Researcher: What is the starting design, and how does it sit on its target, an L,D-TPase catalytic domain-containing protein from Hyphomicrobiales?

Target sequence: MNSKSRGAFVAIALSSGLLVSGCSSFDGAPSRILGYAFNGSLSGTYGSFEDNGRIVPAIPASVLMDRNVRREVLWTGKEKPGTIVVDPENHYLFLVEEGGIARRYAIGVGKEGFAFSGTTTVKRKADWPGWTPTDNMIRRDPDRYGQFAGGVPGGLNNPLGARALYLYRGGRDTHFRIHGTNEPHTVGRSMSSGCIRMMNQDVIDLEDRVPIGTRVIVRRGAYEDGAATV

Starting minibinder sequence: MPDPLDRAEDAVTALLDSRPDGPYRAAMERLRDALRRLAEDLRDFGFPPLRPGSLQSMYFIQLLEHTFPELDDDVFAAIEAALA

Co-folded model of the target and the binder:
């Protein structure tokens, strides 16, 4: 049983002020979102499960600190429901929902992630994305990269993990991605590999909820007065 | 054995000696600093060094290339040699 933080259900009974408003519908979606298992009730939202013919491993307990578990939180920002807001400095991604609430996910970002900021749009999504070296990489070192010219298939050894959301600005690929990981221990930290990384269970939940065209606002990183932009 | 990312940083530093001040040199300096930061982060958190020849290292090189599209092949070749 995956004790997911059901979409709008987390702490629903206890956050009575917001949930009593009745603005959000919590019926049904959370209880069926992940076909979580068996005794998935024991491991909850971050247990092992099958996704598109592949086993997503359970997230180790050492990674599942309270700050890393997805949950519903109060949202006081002005963004419209359906907007993704990324806060790289605090290692969170928020999906803004109806009723003054957002669904919060832990993220890992590299130092390059702090240099990327501003408004983008999800232009493409992929399940178990492949990875391919650039043409420049292959030309530069065909002995190293040529074997991968046809692409590295998606899978548990692929650094992109179970999903990728491809971010565009002004019709141009930013090359920034929100994606899963095969290294879940790096989520919630400022590690210098990958764009915006999420635990596979979390990026699957996010991808199921956001359509192509979703606006993604990436806040500026932790530079002093010179916060970097993309 | 020297850390592969420390070797990559050294290789970029050697290339910097021949570059005049300007935006190209500044981009190389930012890339060198990114290599240093990753090596330091991995050590500070007790993680193993970036493994040469791994898919993770190749993905990292691709990220650098996308982050610094103005830099020439000789810079990335030097990093690739250090991470071989």

Modeller: All structures and binding effects here are computed, not measured. The binder's helix 3 lays Leu55, Met58, Tyr59 and Gln62 against the target's Trp131. Helix 4 brings Asp73 and Glu80 to the target's Arg139 and Arg140, while the binder's Phe45 and Phe47 rest on the target's Met191.

Researcher: What does F60Y+A84I do? The binder's Phe60 grazes the target's Ser192, and Ala84 grazes its Arg144.

Modeller: Predicted affinity hardly moves, so the baseline, the best design so far, stays. Tyr60 hydrogen-bonds to the target's Glu183, and Ile84 packs against its Arg144 and Tyr145. The binder's Tyr59 loses packing on the target's Trp131 and Leu160, perhaps offsetting those gains.

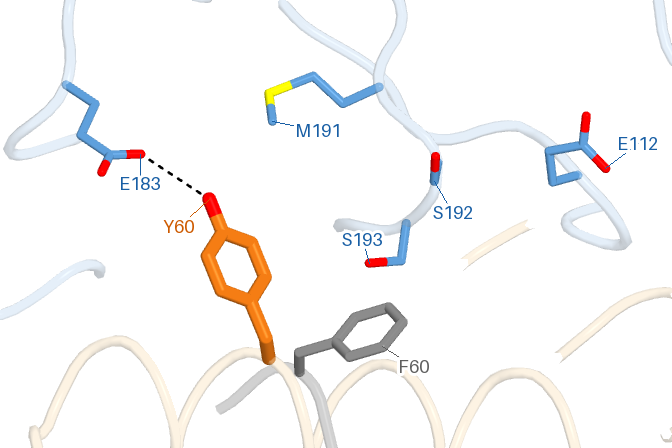
F60Y near the target's Glu183 and Ser192, with the old side chain gray, the new one orange and target residues blue. Throughout, dashed lines are the polar contacts of just the one model drawn; the text counts only contacts that most of the models share.

Researcher: And R37N+H66F? Arg37 in helix 2 brushes the target's Lys111 and Ser192, while His66 in helix 3 lies against its His175.

Modeller: This variant is predicted to bind more tightly and becomes the baseline. Asn37 hydrogen-bonds to the target's Glu112, and Phe66 covers its Thr134 as well as His175. Removing a positive charge near a lysine may help, as may the larger nonpolar ring, but their effects cannot be separated.

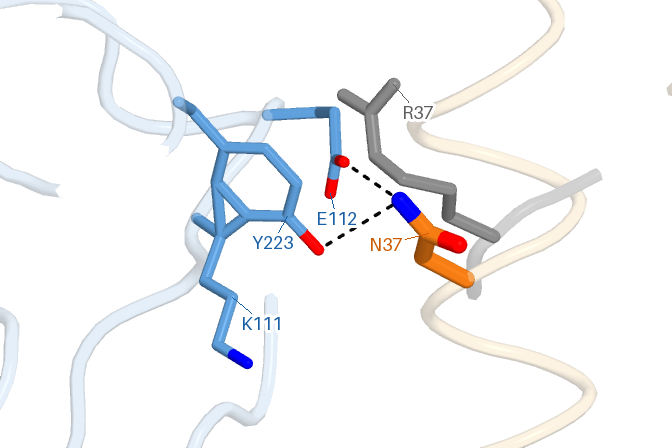
R37N beside the target's Lys111 and Glu112.

Researcher: What about F47L+L63Q? Phe47, in a binder loop, contacts the target's His185, Arg189 and Met191. Leu63 in helix 3 meets its Gly194 and Cys195.

Modeller: Predicted affinity rises, and both substitutions are kept. Leu47 still packs on the target's His185, while Gln63 only skims its Gly194 and Cys195. Contact shrinks at both positions, so the contacts leave this gain unexplained.

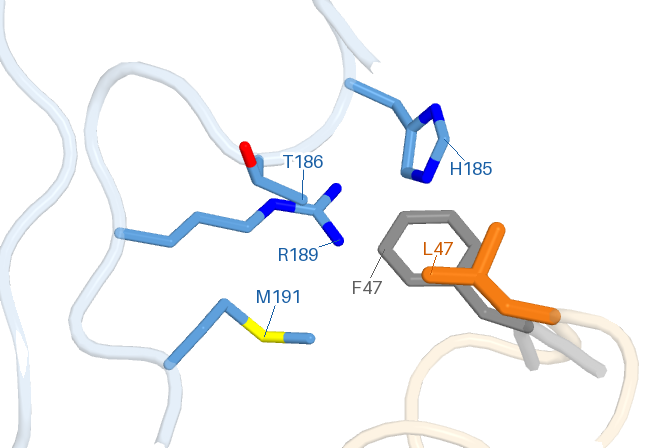
F47L with the target's His185, Arg189 and Met191.

Researcher: Consider Y59M+Q62Y+F76E. Tyr59 packs on the target's Trp131, Pro159 and Leu160 and hydrogen-bonds to its His179. Gln62 hydrogen-bonds to the target's Trp131 and Thr132 backbone, and Phe76 leans on its Arg140.

Modeller: It ranks about level, leaving the baseline unchanged. Met59 preserves the packing without the hydrogen bond, and Tyr62 trades its predecessor's bonds for one to the target's His175. Glu76 forms a salt bridge with the target's Arg140 while the binder's Glu65 loses its own, so gains and losses may cancel.

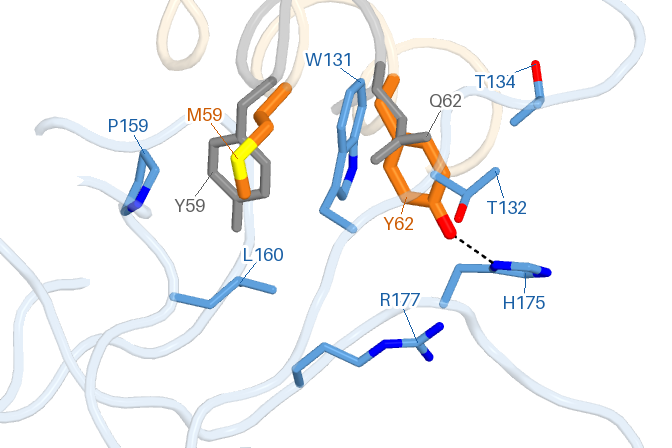
Q62Y and Y59M around the target's Trp131, Pro159 and His175.

Researcher: How does I61L+F76M fare? Ile61 is just within reach of the target's Met137, Arg140 and Tyr145, and Phe76 rests on that arginine.

Modeller: Predicted binding is much the same, and neither is adopted. Leu61 stays marginal and Met76 still packs on the target's Arg140, suggesting that this contact needs no aromatic ring.

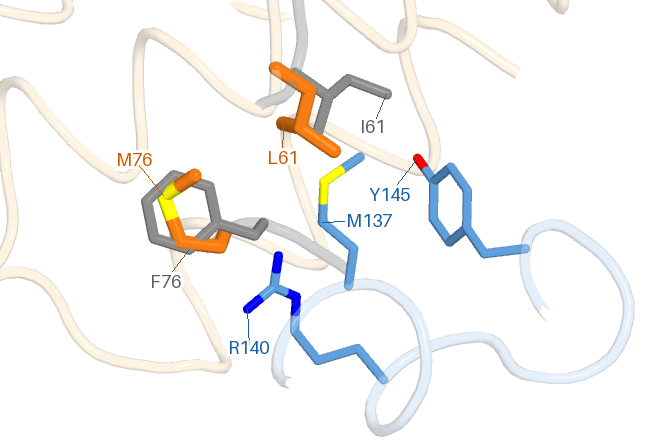
I61L and F76M near the target's Met137, Arg140 and Tyr145.

Researcher: Take A34I+A77S+E80D. Ala34 has no stable target contact, and Ala77 touches the target's Arg140. Glu80 pairs with that arginine, hydrogen-bonds to the target's Tyr145 and Arg144, and packs on all three.

Modeller: This is a better predicted binder, and all three substitutions enter the baseline. The shorter Asp80 retains the salt bridge and the bond to the target's Tyr145, still near its like-charged Asp141, but gives up packing on both arginines. Ser77 makes only slight contact and Ile34 nothing steady. The source of the gain is unclear.

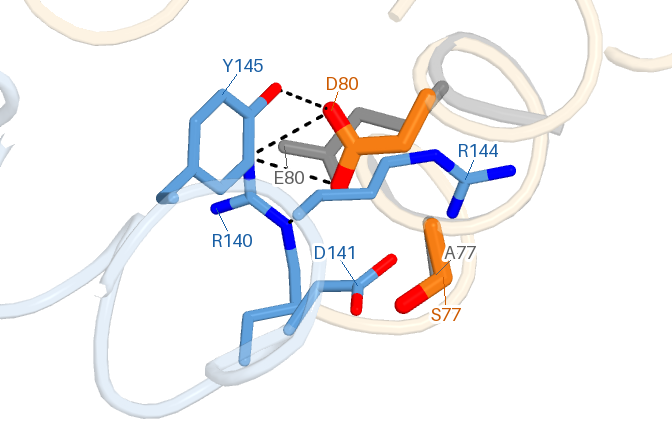
E80D and A77S facing the target's Arg140, Arg144 and Tyr145.

Researcher: What happens with D41E+Q56E+A81R? Asp41 in helix 2 forms a salt bridge with the target's Lys111 and touches its Met191. Gln56 skims the target's Pro159, Asn182 and Glu183, and Ala81 its Arg144.

Modeller: Predicted affinity holds steady, and so does the baseline. Glu41 leaves the lysine for the target's Ser190 and Met191, Glu56 pairs with its Arg197, and Arg81 stays peripheral. New charge pairs may merely compensate for the lost one.

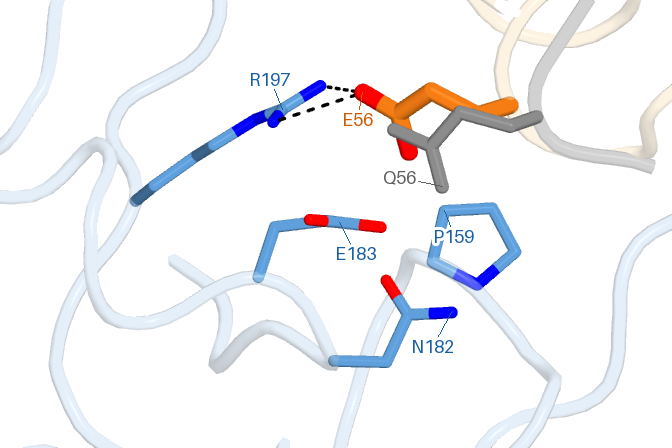
Q56E among the target's Pro159, Asn182, Glu183 and Arg197.

Researcher: And L38N+F66R? Leu38 in helix 2 packs on the target's Met191, and Phe66 on its Thr134 and His175.

Modeller: Predicted affinity falls sharply, and the variant is dropped. Asn38 hardly reaches the target's Met191, which the binder's Phe45 also stops packing against. Arg66 keeps contact with the target's His175 but sits near its Arg177. Lost hydrophobic packing and charge repulsion are both plausible causes.

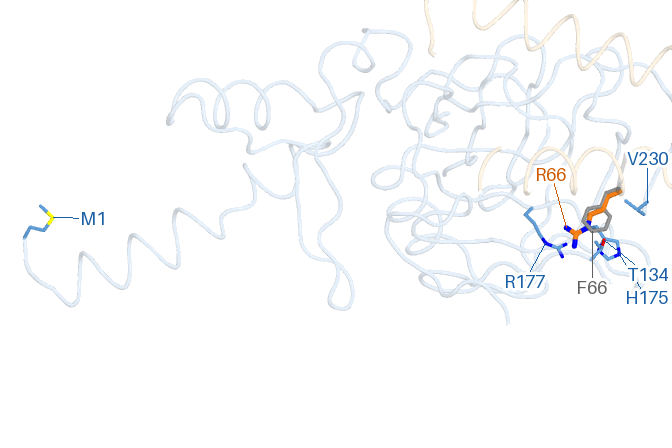
F66R with the target's Thr134, His175 and Arg177.

Researcher: What of T13S+Y24H? Neither Thr13 in helix 1 nor Tyr24 in a binder loop contacts the target consistently.

Modeller: The ranking is essentially unchanged, and the baseline stands. The replacements make no steady contact either, which probably explains it.

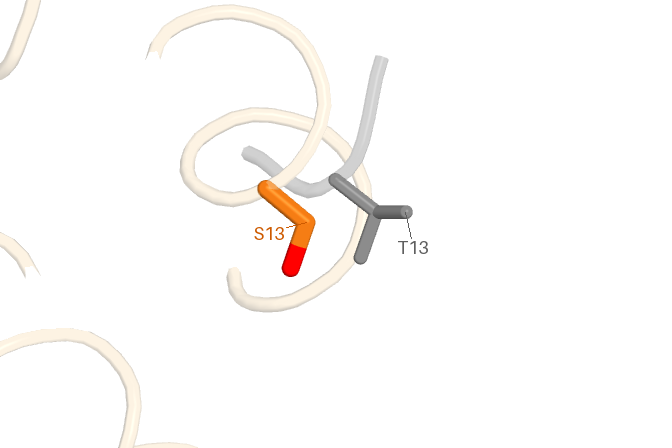
T13S, with no target residue close enough to be drawn.

Researcher: How about F45L+L55A+A81G? Phe45 lies on the target's Arg189 and Met191, Leu55 nestles against its Trp131, Val152, Asn158 and Pro159, and Ala81 brushes its Arg144.

Modeller: This variant is predicted to bind more weakly and is set aside. Leu45 keeps both partners, but Ala55 only grazes the target's Asn157 and Pro159, and Gly81 has no stable contact. Alanine is probably too small for that largely nonpolar patch, though glycine could also loosen helix 4.

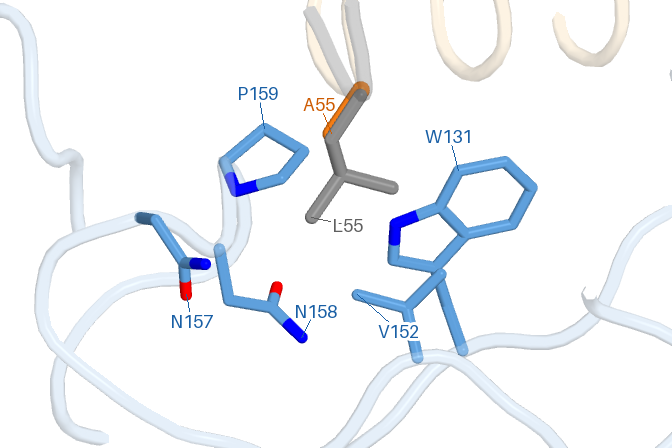
L55A beside the target's Trp131, Val152 and Pro159.

Researcher: What does E65D+A84I give? Glu65 hydrogen-bonds to the target's Thr134 and pairs with its Arg140. Ala84 now packs on the target's Arg144, with a backbone hydrogen bond.

Modeller: A poorer predicted binder, so it is not kept. Asp65 holds the salt bridge but misses the threonine. Ile84 adds packing on the target's Tyr145 and loses the backbone bond. A84I appeared earlier in a neutral variant, which casts suspicion on the shorter acid, although the baseline has changed since.

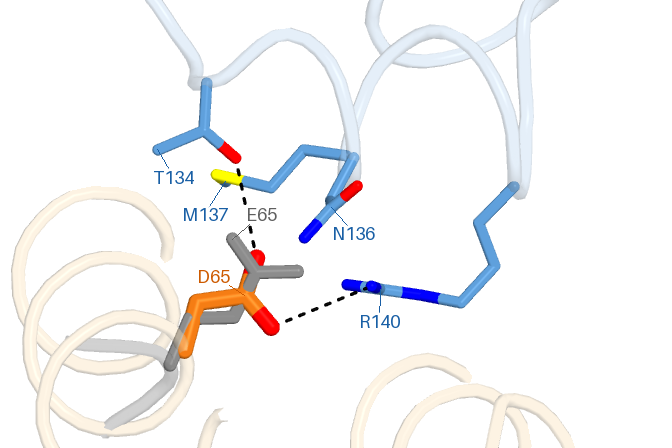
E65D near the target's Thr134 and Arg140.

Researcher: And D41E+F45H? Asp41 pairs with the target's Lys111, and Phe45 covers its Arg189 and Met191.

Modeller: There is no clear predicted difference, and the baseline remains. Glu41 again loses the lysine. His45 leaves the methionine but hydrogen-bonds to the target's Arg189, so a polar contact may be able to stand in for packing here.

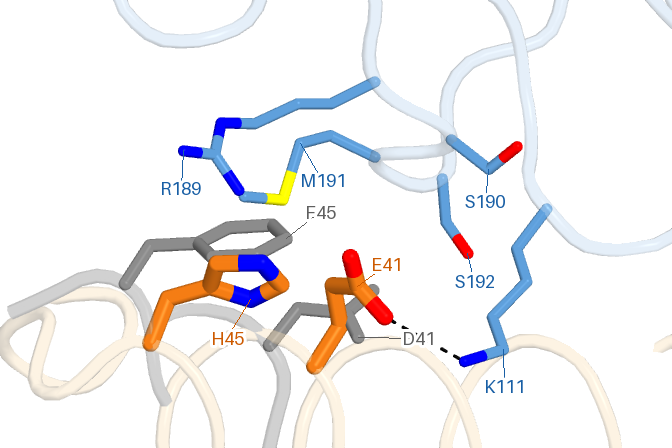
D41E and F45H with the target's Lys111, Arg189 and Met191.

Researcher: Consider L55Q+Y59D+D80F. Leu55 and Tyr59 both pack on the target's Trp131 and Pro159, while Asp80 engages its Arg140 and Tyr145.

Modeller: It ranks far lower and is discarded. The binder takes a different pose, with Asp59 against the target's Phe38 and no lasting contact from Gln55 or Phe80. Making two hydrophobic contacts polar while removing a salt bridge probably undermines the original site, though no single substitution can be blamed.

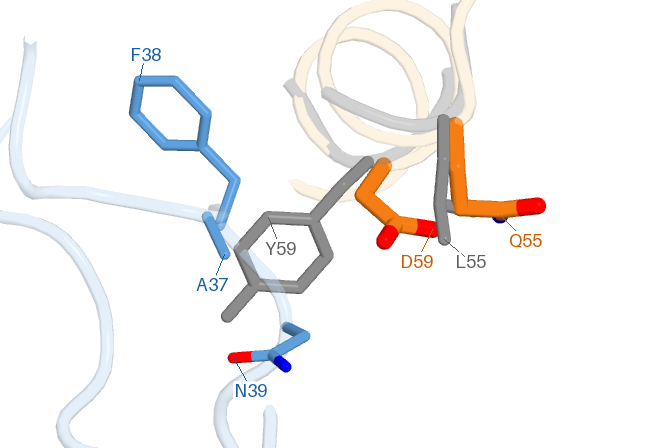
Y59D and L55Q, with the old binder laid onto the new pose, near the target's Ala37, Phe38 and Asn39.

Researcher: What about F60R+A81V? Phe60 now packs on the target's Ser193, and Ala81 skims its Arg144.

Modeller: Predicted affinity drops, so neither carries forward. Val81 remains marginal and Arg60 gains a salt bridge with the target's Glu183. However, the binder's Asp41 loses its bridge to the target's Lys111, and Tyr59 its packing on the target's Trp131 and Leu160. Similar losses appeared in neutral variants, so they are at most a partial explanation.

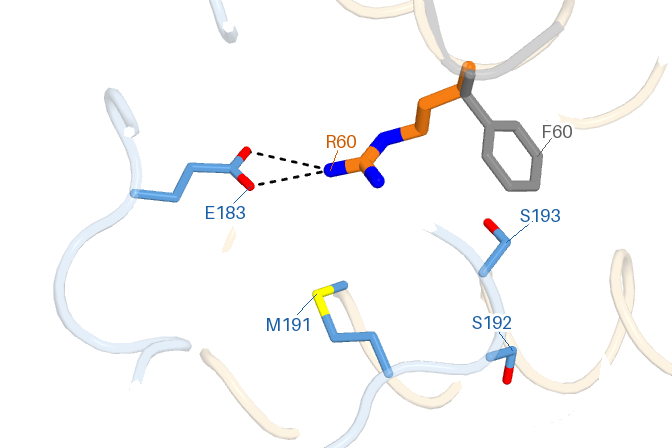
F60R near the target's Glu183 and Ser193.

Researcher: And D41E+A81R by themselves? Asp41 bridges to the target's Lys111, and Ala81 just reaches its Arg144.

Modeller: The variant ranks alongside the baseline without replacing it. Glu41 packs on the target's Ser190 and Met191, and Arg81 finds no steady partner. The lysine salt bridge appears dispensable.

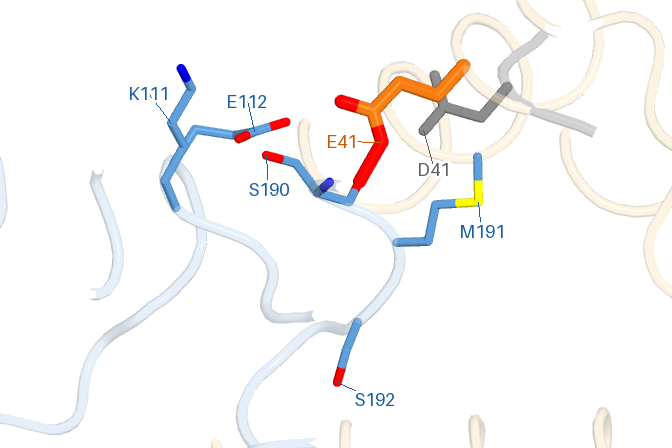
D41E with the target's Lys111, Ser190 and Met191.

Researcher: How does F45N+D80E compare? Phe45 rests on the target's Arg189 and Met191, and Asp80 bonds with its Arg140 and Tyr145.

Modeller: Predicted affinity is about equal, and the baseline is retained. Asn45 keeps both partners and hydrogen-bonds to the arginine. Glu80 regains its packing on the target's Arg140 and Arg144. Either acid seems acceptable, unless the two substitutions offset each other.

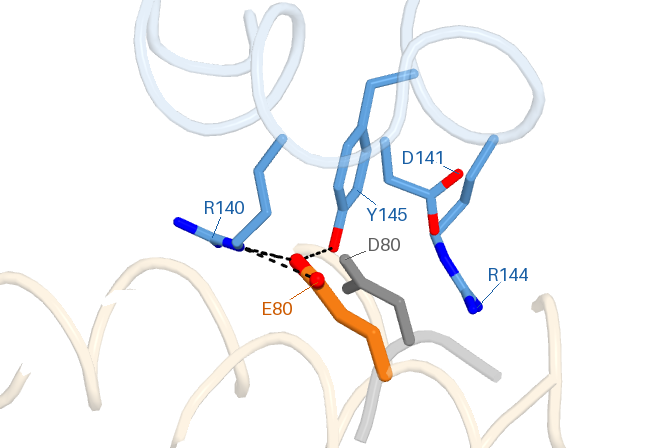
D80E with the target's Arg140, Asp141, Arg144 and Tyr145.

Researcher: Which design is best overall, and what does this target want?

Modeller: The best carries A34I+R37N+F47L+L63Q+H66F+A77S+E80D. It ranks far higher than the start, with a confidently predicted interface.

Final sequence: MPDPLDRAEDAVTALLDSRPDGPYRAAMERLRDILRNLAEDLRDFGLPPLRPGSLQSMYFIQQLEFTFPELDDDVFSAIDAALA

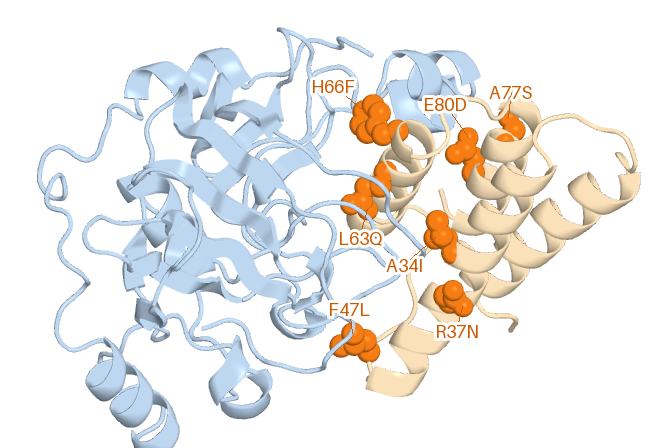
The whole final complex, with the target pale blue, the binder pale orange and side chains that differ from the start as orange spheres.

Modeller: Substitutions were made in groups, so individual preferences are inferences. The predictions favor sizeable hydrophobic side chains at binder positions 55 and 59, against the target's Trp131 and Pro159, with Met58 and the hydrogen-bonding Gln62 alongside. They also favor leucine at 38 on the target's Met191, leucine at 47 by its His185, and phenylalanine at 66 over its Thr134 and His175.

The target's Arg139 and Arg140 suit acids: aspartate at binder position 73, glutamate at 65, and apparently either at 80. Binder positions 41, 45 and 76 look tolerant. The predictions argue against shrinking Leu55, making positions 38, 55 or 59 strongly polar, and placing arginine at 60 or 66, the latter beside the target's Arg177.